# Editing a nanobody against a DUF3710 domain-containing protein

The target was a DUF3710 domain-containing protein from Micrococcaceae, possibly a single domain of it: MLFGRNRHVQTETVVLPEHLRDAEDDPVADQRPEGPFDISEVETHDFSKGYMDLGAIKVPVRKNVSYRLEQEQSKQKVFAVSAVHDNSTLQIQAFAAPRSGGQWEEIRQEMYDQNKSAQGASVTVQEGEFGNELLIRIPAELPDGRKGERIARFIGIDGPRWMIRAMLMGKAAIQKDEADVLYDILKNTVIDRGERPLPARQMLELIPPESVVTAMREAATRRRQQAKQQQPNAQQ

Starting nanobody (numbered sequentially, not by an antibody scheme): QLQLVESGGGLVQAGGSMRLSCAASRNIEDFTMGWHRQAPGKQRELVAKIVGDLKAYADSVKGRFTISRDNTKNTVYLQMNSLKVEDTAVYYCAAQEYGSNTPYWGQGTQVTVSS

Backbone model:
Amino acid sequence: MLFGRNRHVQTETVVLPEHLRDAEDDPVADQRPEGPFDISEVETHDFSKGYMDLGAIKVPVRKNVSYRLEQEQSKQKVFAVSAVHDNSTLQIQAFAAPRSGGQWEEIRQEMYDQNKSAQGASVTVQEGEFGNELLIRIPAELPDGRKGERIARFIGIDGPRWMIRAMLMGKAAIQKDEADVLYDILKNTVIDRGERPLPARQMLELIPPESVVTAMREAATRRRQQAKQQQPNAQQ
Amino acid sequence: QLQLVESGGGLVQAGGSMRLSCAASRNIEDFTMGWHRQAPGKQRELVAKIVGDLKAYADSVKGRFTISRDNTKNTVYLQMNSLKVEDTAVYYCAAQEYGSNTPYWGQGTQVTVSS
Repeated sequence: MLFGRNRHVQTETVVLPEHLRDAEDDPVADQRPEGPFDISEVETHDFSKGYMDLGAIKVPVRKNVSYRLEQEQSKQKVFAVSAVHDNSTLQIQAFAAPRSGGQWEEIRQEMYDQNKSAQGASVTVQEGEFGNELLIRIPAELPDGRKGERIARFIGIDGPRWMIRAMLMGKAAIQKDEADVLYDILKNTVIDRGERPLPARQMLELIPPESVVTAMREAATRRRQQAKQQQPNAQQ
Repeated sequence: QLQLVESGGGLVQAGGSMRLSCAASRNIEDFTMGWHRQAPGKQRELVAKIVGDLKAYADSVKGRFTISRDNTKNTVYLQMNSLKVEDTAVYYCAAQEYGSNTPYWGQGTQVTVSS
């Protein structure tokens, strides 16, 4: 009996066991009313249809979007997944975090302070669909030698024992309508933190199934072959 | 254009069950389908969402409500069990084509849960 065992220990009050408390014990749930989701918030655990399952991150697959795994060459670790649409990019990373939330606010402030002190940089905090976002504009020399800006929009989302950091680049970083497809992807992303103890801010390694790796390799090969077809006769 | 028509709402006693249906005017396979509700004086809120095979629920209804879809009938369902007075609201079916930012909405169906 739940009430009987806890009544005397709590003296003068009745305290329900932690697992019987309502949603007020998960303060970050209200920050994600339409997604992204924690694995415990979804009923379906088979992501073989409509999703690319990278273990800790499960991203929805969308028409006209290319997906790229970001990995460190020397260690062959996959750190992030990038969704590319119309030369705009959404890169998604996930990190271990406290269950109580608040990690994005801390990291956002650190990023703000670091980038605000950089010469020529512009750093703005903006409220977005997922909470406060960070827009960073850094002076840069473009590949053709012209002066320009590199613009990135950082979106952070706290979940139970995890945090997403997403980076929008290209037109989607500054034009809301250009971001629609990428926001759809982010909103329907699922995080599976797992049960292993990890220190806060530890990046979650992505581990794609072999079929996903094979599919992405084949798609990359087709794109290279199409590019060669478009170039073989072009500059004669 | 997509049209959505909800049905199945009405009056039910607390602890009871009810099933809502949402009939779509065309194929919904490439749509995110969902149910939202709006109680008097409150903002509309997501109740349940189905994306491909993924089903997600608001915390307040998890374990009591089940969303499902039948693509051959272009229909989405919301099975509501163990209803509470606080579930009283107008329930709206929503559909959003993949990659779009413009959802289609039904007209809504009233659900009233009496104590």

All structures and outcomes here were computed predictions, untested by experiment.

## Trial 1: Tyr98→Ile

The binder's Tyr98, in CDR3, rested against target Arg62. Isoleucine here was predicted to reduce affinity, and the parent sequence stayed unchanged. Ile98 still met Arg62, and binder Leu46 picked up target Pro33. A flat ring may have suited the arginine better in this background.

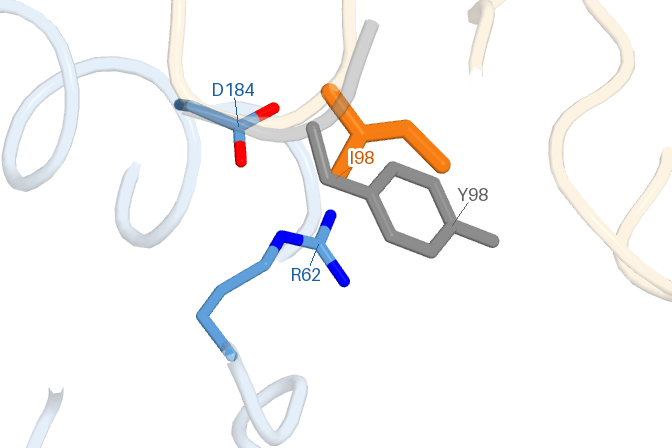
Tyr98→Ile, with the old side chain gray, the new one orange, and target Arg62 and Asp184 blue. Here and below, any dashes link polar atoms that lie close in one sampled model; the description keeps to bonds found in a majority of the models.

## Trial 2: Asp53→Met

Asp53 in CDR2 only grazed the target's Thr44 and Lys49. With methionine, predicted engagement was impaired, and the edit was dropped. Met53 brushed Thr44 alone, so a weak attraction to the target lysine may have been lost.

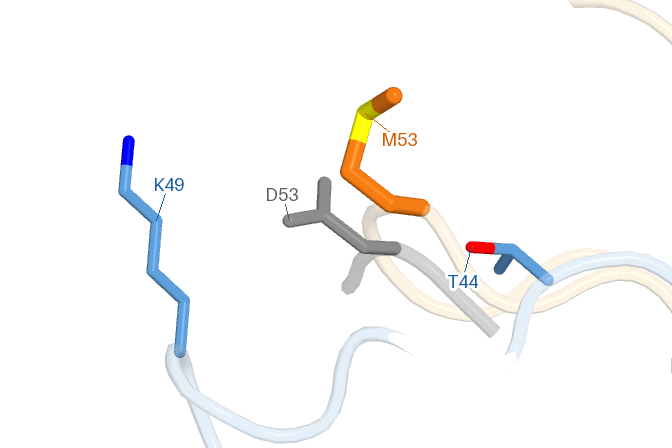
Asp53→Met beside target Thr44 and Lys49.

## Trial 3: Thr32→Ser

Thr32 in CDR1 made glancing contact with target Arg62. For the serine variant, computed binding strength grew, and it became the parent sequence. Ser32 lightly touched target Asn188, while the binder's framework Leu46 gained contact with target Phe37. The smaller side chain possibly let the binder settle better.

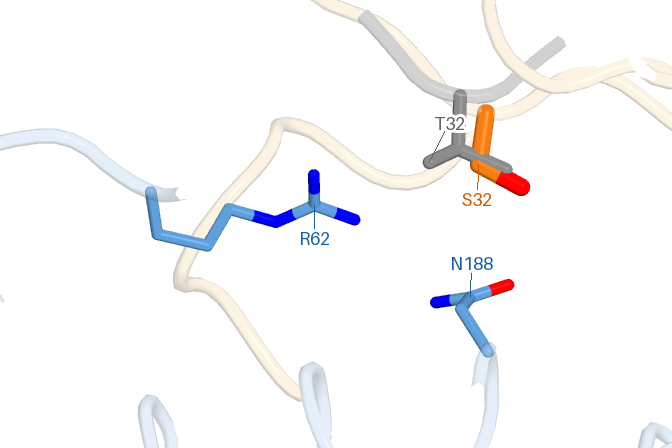
Thr32→Ser with target Arg62 and Asn188.

## Trial 4: Asp53→Arg and Gly99→Val

Binder Asp53 now had a backbone hydrogen bond to target Thr44, and Gly99 in CDR3 had one to Asp184, on a target helix. The variant's modelled grip was far looser than the parent sequence's, and it was discarded. No reliable pose emerged. Valine may have crowded the helix, but neither edit was tested alone.

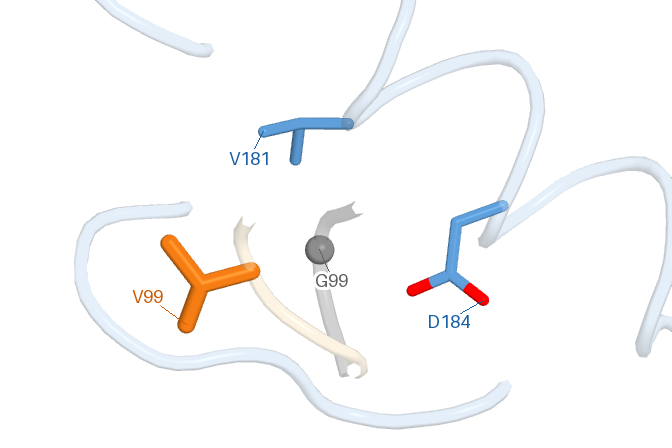
Gly99→Val, laid onto the earlier design's pose, with target Val181 and Asp184.

## Trial 5: Tyr98→Ile with Ser32 present

Binder Tyr98 still lay against target Arg62. This time isoleucine was predicted to be roughly affinity-neutral, and it was not kept. Ile98 held the Arg62 contact, while binder Leu46 traded target Glu34 for Pro33. Any advantage of the ring apparently depended on the rest of the sequence.

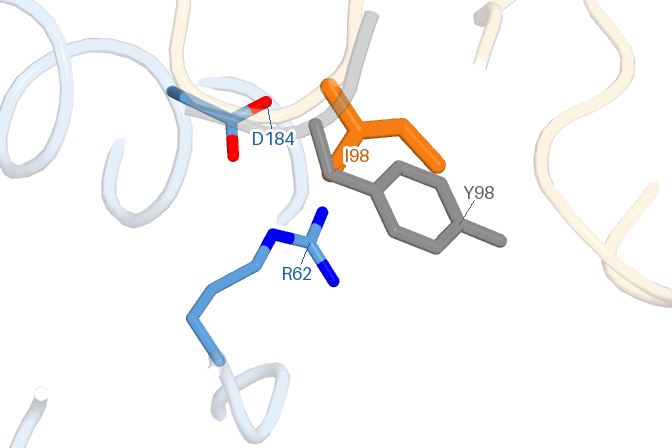
Tyr98→Ile near target Arg62 and Asp184.

## Trial 6: Lys55→Arg and Tyr98→Ala

Lys55 in CDR2 leaned on target Glu43 and shared a backbone-to-backbone hydrogen bond with it; binder Tyr98 met target Arg62. With both edits, expected engagement was severely impaired, and the pair was dropped.

Those contacts all survived, and binder Leu46 added target Pro33, so the contacts alone did not explain the loss. Alanine may have covered too little of Arg62, though Arg55 could also have been responsible.

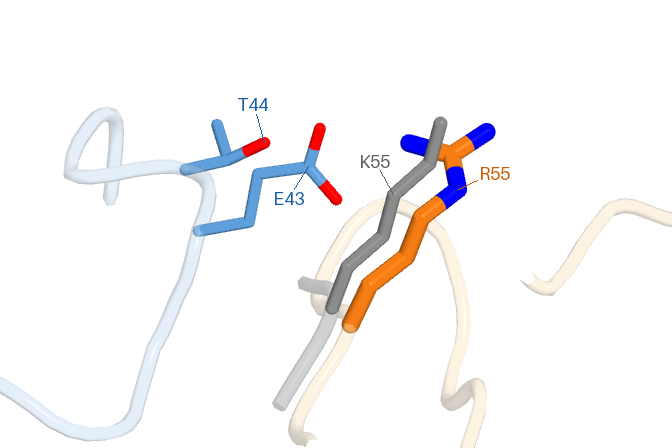
Lys55→Arg with target Glu43 and Thr44.

## Trial 7: Gly99→Trp

Binder Gly99 bonded through its backbone to target Asp184. For the tryptophan variant, predicted binding strength shrank sharply, so glycine stayed. The variant could not be placed with confidence. Plausibly, a backbone so close to the helix left no room for a bulky ring system.

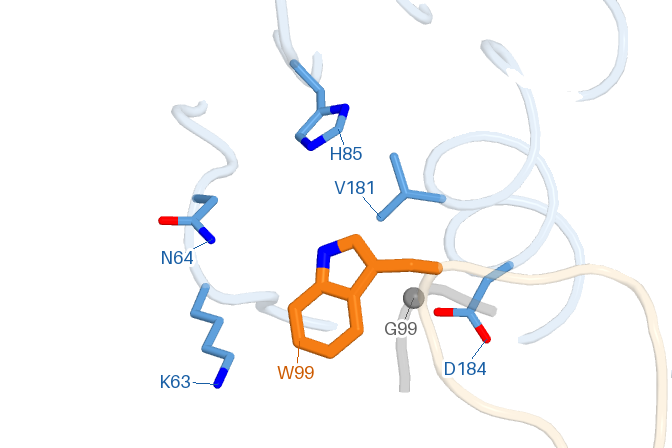
Gly99→Trp among target Lys63, Asn64, His85, Val181 and Asp184.

## Trial 8: Asn101→Gln

Asn101 in CDR3 sat against target Asp180 and hydrogen-bonded to target Lys187. The glutamine variant's computed grip was much looser, and it was set aside. Gln101 kept the Asp180 contact but lost the Lys187 bond, perhaps because the extra methylene displaced its amide. A new hydrogen bond from binder His36 to target Glu34 did not compensate.

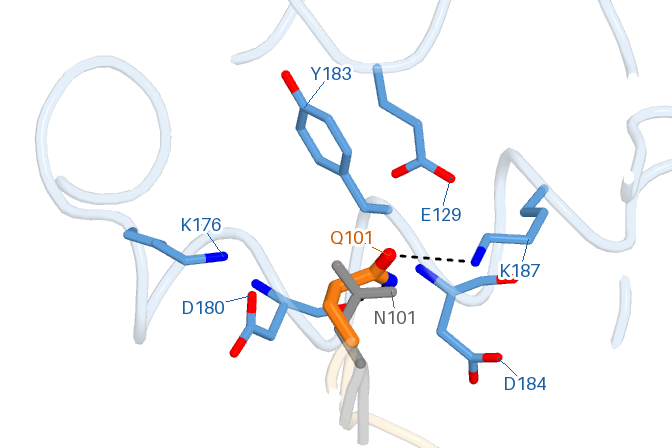
Asn101→Gln with target residues including Asp180, Tyr183 and Lys187.

## Trial 9: Lys55→Asn

Binder Lys55 lay along target Glu43, their backbones hydrogen-bonded. Asparagine was predicted to lower affinity and was not adopted. Both interactions remained, leaving the cause uncertain. A short, neutral side chain may have complemented the glutamate less well than a long, positive one.

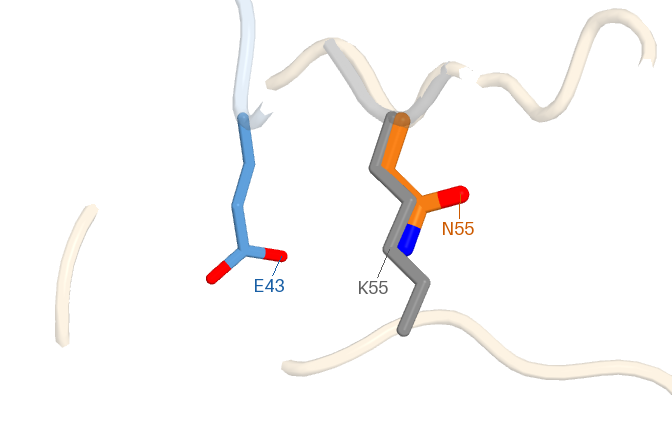
Lys55→Asn beside target Glu43.

## Trial 10: Tyr57→Lys

Tyr57 in CDR2 paired its backbone with target Glu41 and rested on target Glu43. When the binder took on lysine, modelled engagement suffered, so tyrosine remained. Lys57 kept both interactions and added a salt bridge to Glu43. Surface salt bridges often yield little once desolvation is paid for, and this one may not have made up for the ring.

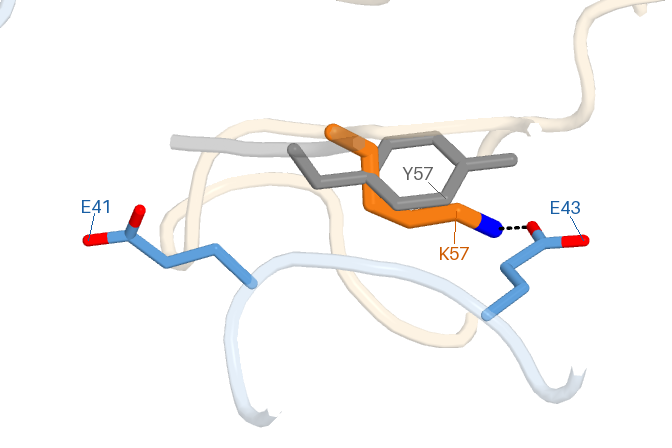
Tyr57→Lys with target Glu41 and Glu43.

## Trial 11: Asn101→Glu

Binder Asn101 touched target Asp180 and bonded to target Lys187. For the glutamate variant, expected binding strength fell steeply, and the edit was rejected. There was no trustworthy pose to inspect. Repulsion from the target's Glu129, Asp180 and Asp184 probably outweighed any attraction to Lys187.

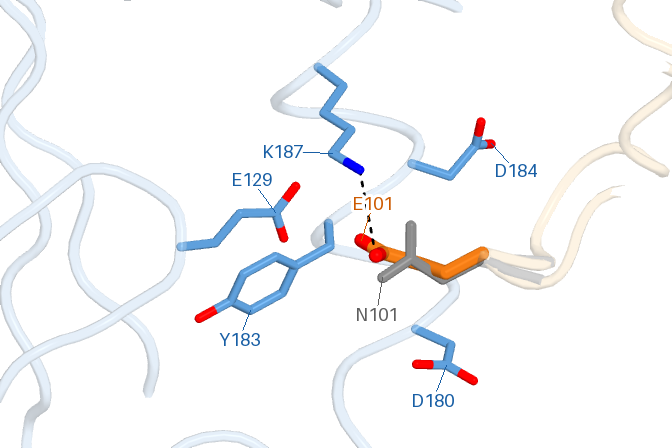
Asn101→Glu with target Glu129, Asp180, Tyr183, Asp184 and Lys187.

## Trial 12: Gly99→Ser

Serine replaced binder Gly99, whose backbone bonded to target Asp184. The variant's predicted grip was far looser, and glycine was retained. Its placement was uncertain. Since even a small side chain fared badly, the position likely needed glycine's lack of bulk or its unusual backbone freedom.

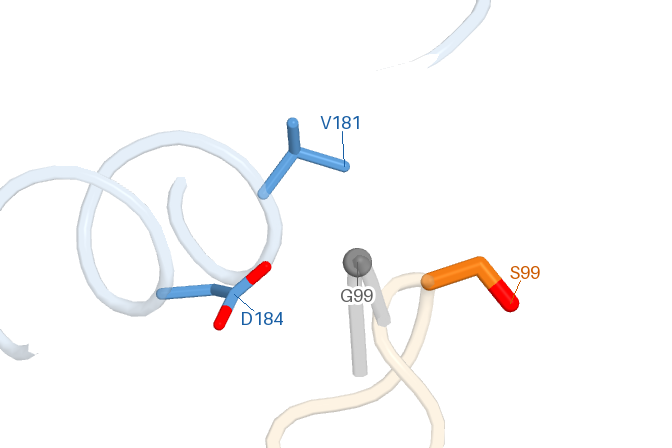
Gly99→Ser, laid onto the earlier design's pose, with target Val181 and Asp184.

## Trial 13: Leu54→Ile and Tyr57→Lys

Leu54 in CDR2 nestled among target Val42, Phe47 and Tyr51, while binder Tyr57 met target Glu41 and Glu43. The pair was computed to be strongly affinity-reducing and was dropped.

Ile54 lost Val42, Lys57 again formed a salt bridge to Glu43, and binder Leu46 exchanged target Glu34 for Pro33. Tyr57→Lys alone had cost less, suggesting that isoleucine, which branches nearer the backbone, fitted this hydrophobic patch poorly.

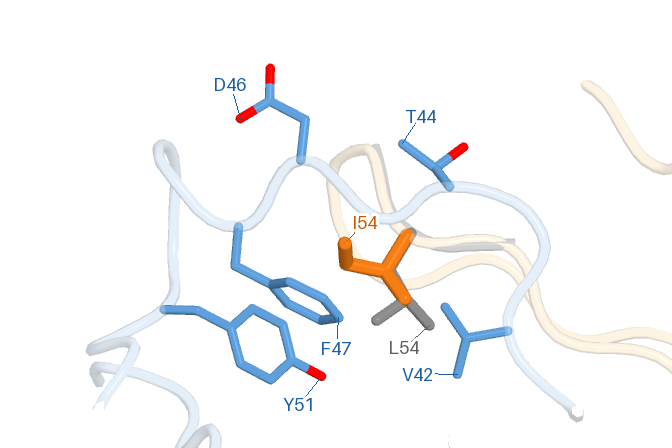
Leu54→Ile, with the old binder laid onto the new pose, near target Val42, Phe47 and Tyr51.

## Trial 14: Asn101→Met

Methionine replaced binder Asn101, the partner of target Asp180 and Lys187. Predicted engagement was about preserved, and the parent sequence stood.

Met101 spread across target Glu129, Asp180, Tyr183, Asp184 and Lys187. Meanwhile, binder Lys49 came near the similarly charged Lys187, and binder Leu46 lost target Phe37. Broader packing may have offset these changes and the missing hydrogen bond, a trade that glutamine had not offered.

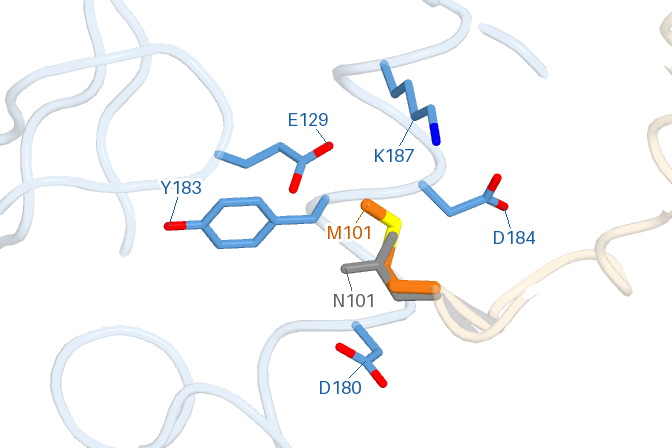
Asn101→Met among target Glu129, Asp180, Tyr183, Asp184 and Lys187.

## Trial 15: Gln96→Arg and Ser100→Lys

In CDR3, Gln96 just reached target Asp184 and Lys187, and Ser100 skimmed Asp184. For this variant, modelled binding strength grew greatly, and it became the parent sequence.

Arg96 formed a salt bridge with target Glu34, despite lying near the positive Lys187. Lys100 made only faint contact with target Asp180 and Asp184. Binder Val51 gained target Asn188, and binder Tyr57 came off target Glu43. Added positive charge probably suited this acidic surface, but neither edit could be credited separately.

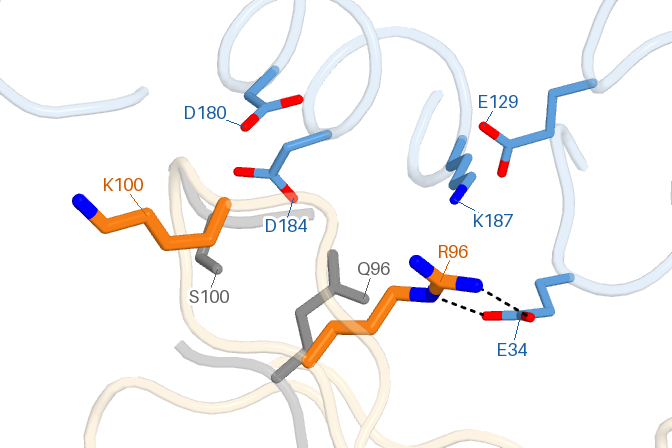
Gln96→Arg and Ser100→Lys with target Glu34, Glu129, Asp180, Asp184 and Lys187.

## Trial 16: Leu54→Gln

Binder Leu54 now contacted target Val42, His45, Phe47 and Tyr51. The glutamine variant's expected grip was much looser, so leucine stayed. Gln54 gave up that packing for a hydrogen bond to the backbone of target Asp46, while binder Tyr57 regained target Glu43. A polar amide was presumably a poor match for the largely hydrophobic patch.

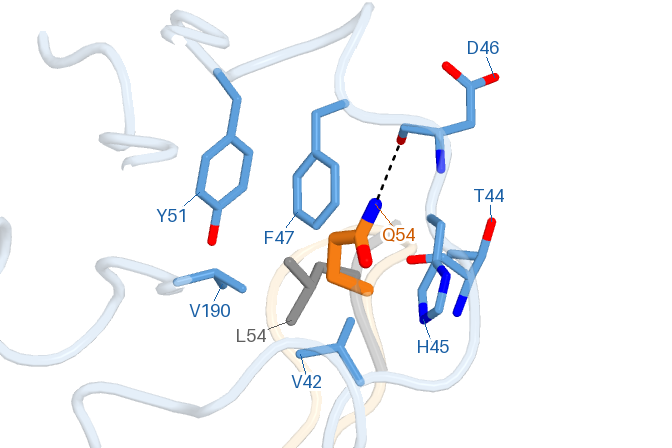
Leu54→Gln with target residues including Val42, His45, Asp46, Phe47 and Tyr51.

## The resulting design: Thr32→Ser, Gln96→Arg and Ser100→Lys

The best design overall had a confidently modelled interface and was predicted to bind far better than the starting nanobody.

Its sequence: QLQLVESGGGLVQAGGSMRLSCAASRNIEDFSMGWHRQAPGKQRELVAKIVGDLKAYADSVKGRFTISRDNTKNTVYLQMNSLKVEDTAVYYCAAREYGKNTPYWGQGTQVTVSS

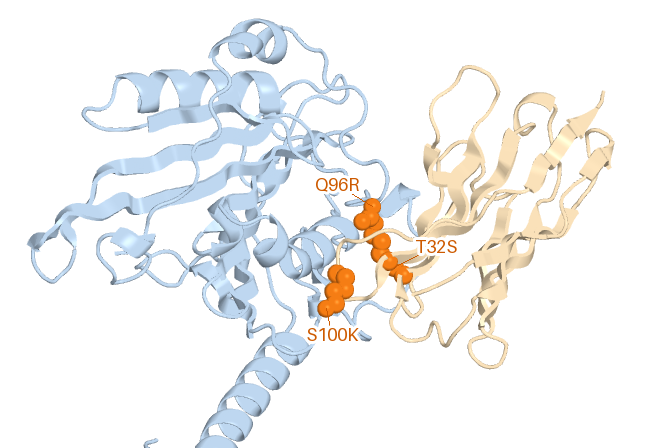
The whole final complex, target pale blue and binder pale orange, with side chains that differ from the start as orange spheres.

## What this target wanted from a binder

The predictions favored a CDR2 that ran along the target, with backbone hydrogen bonds from Asp53, Lys55 and Tyr57 to target His45, Glu43 and Glu41, respectively. Binder position 54 did best with leucine against the hydrophobic patch around target Phe47. Binder Leu46, Lys49 and Ala56 covered target Phe37, but were never varied.

In CDR3, they favored glycine at 99 against target Asp184, and either hydrogen-bonding asparagine or broadly packing methionine at 101. Tyrosine at 98 met target Arg62, with isoleucine comparable only after binder position 32 became the smaller serine. The largest predicted gain came from Arg96 and Lys100 together, facing acidic target residues.

The predictions argued against a side chain at binder position 99, glutamate or glutamine at 101, glutamine and probably isoleucine at 54, methionine at 53, and asparagine at 55. Positive charge was not favored everywhere: lysine at 57 gained a salt bridge and still lowered predicted affinity.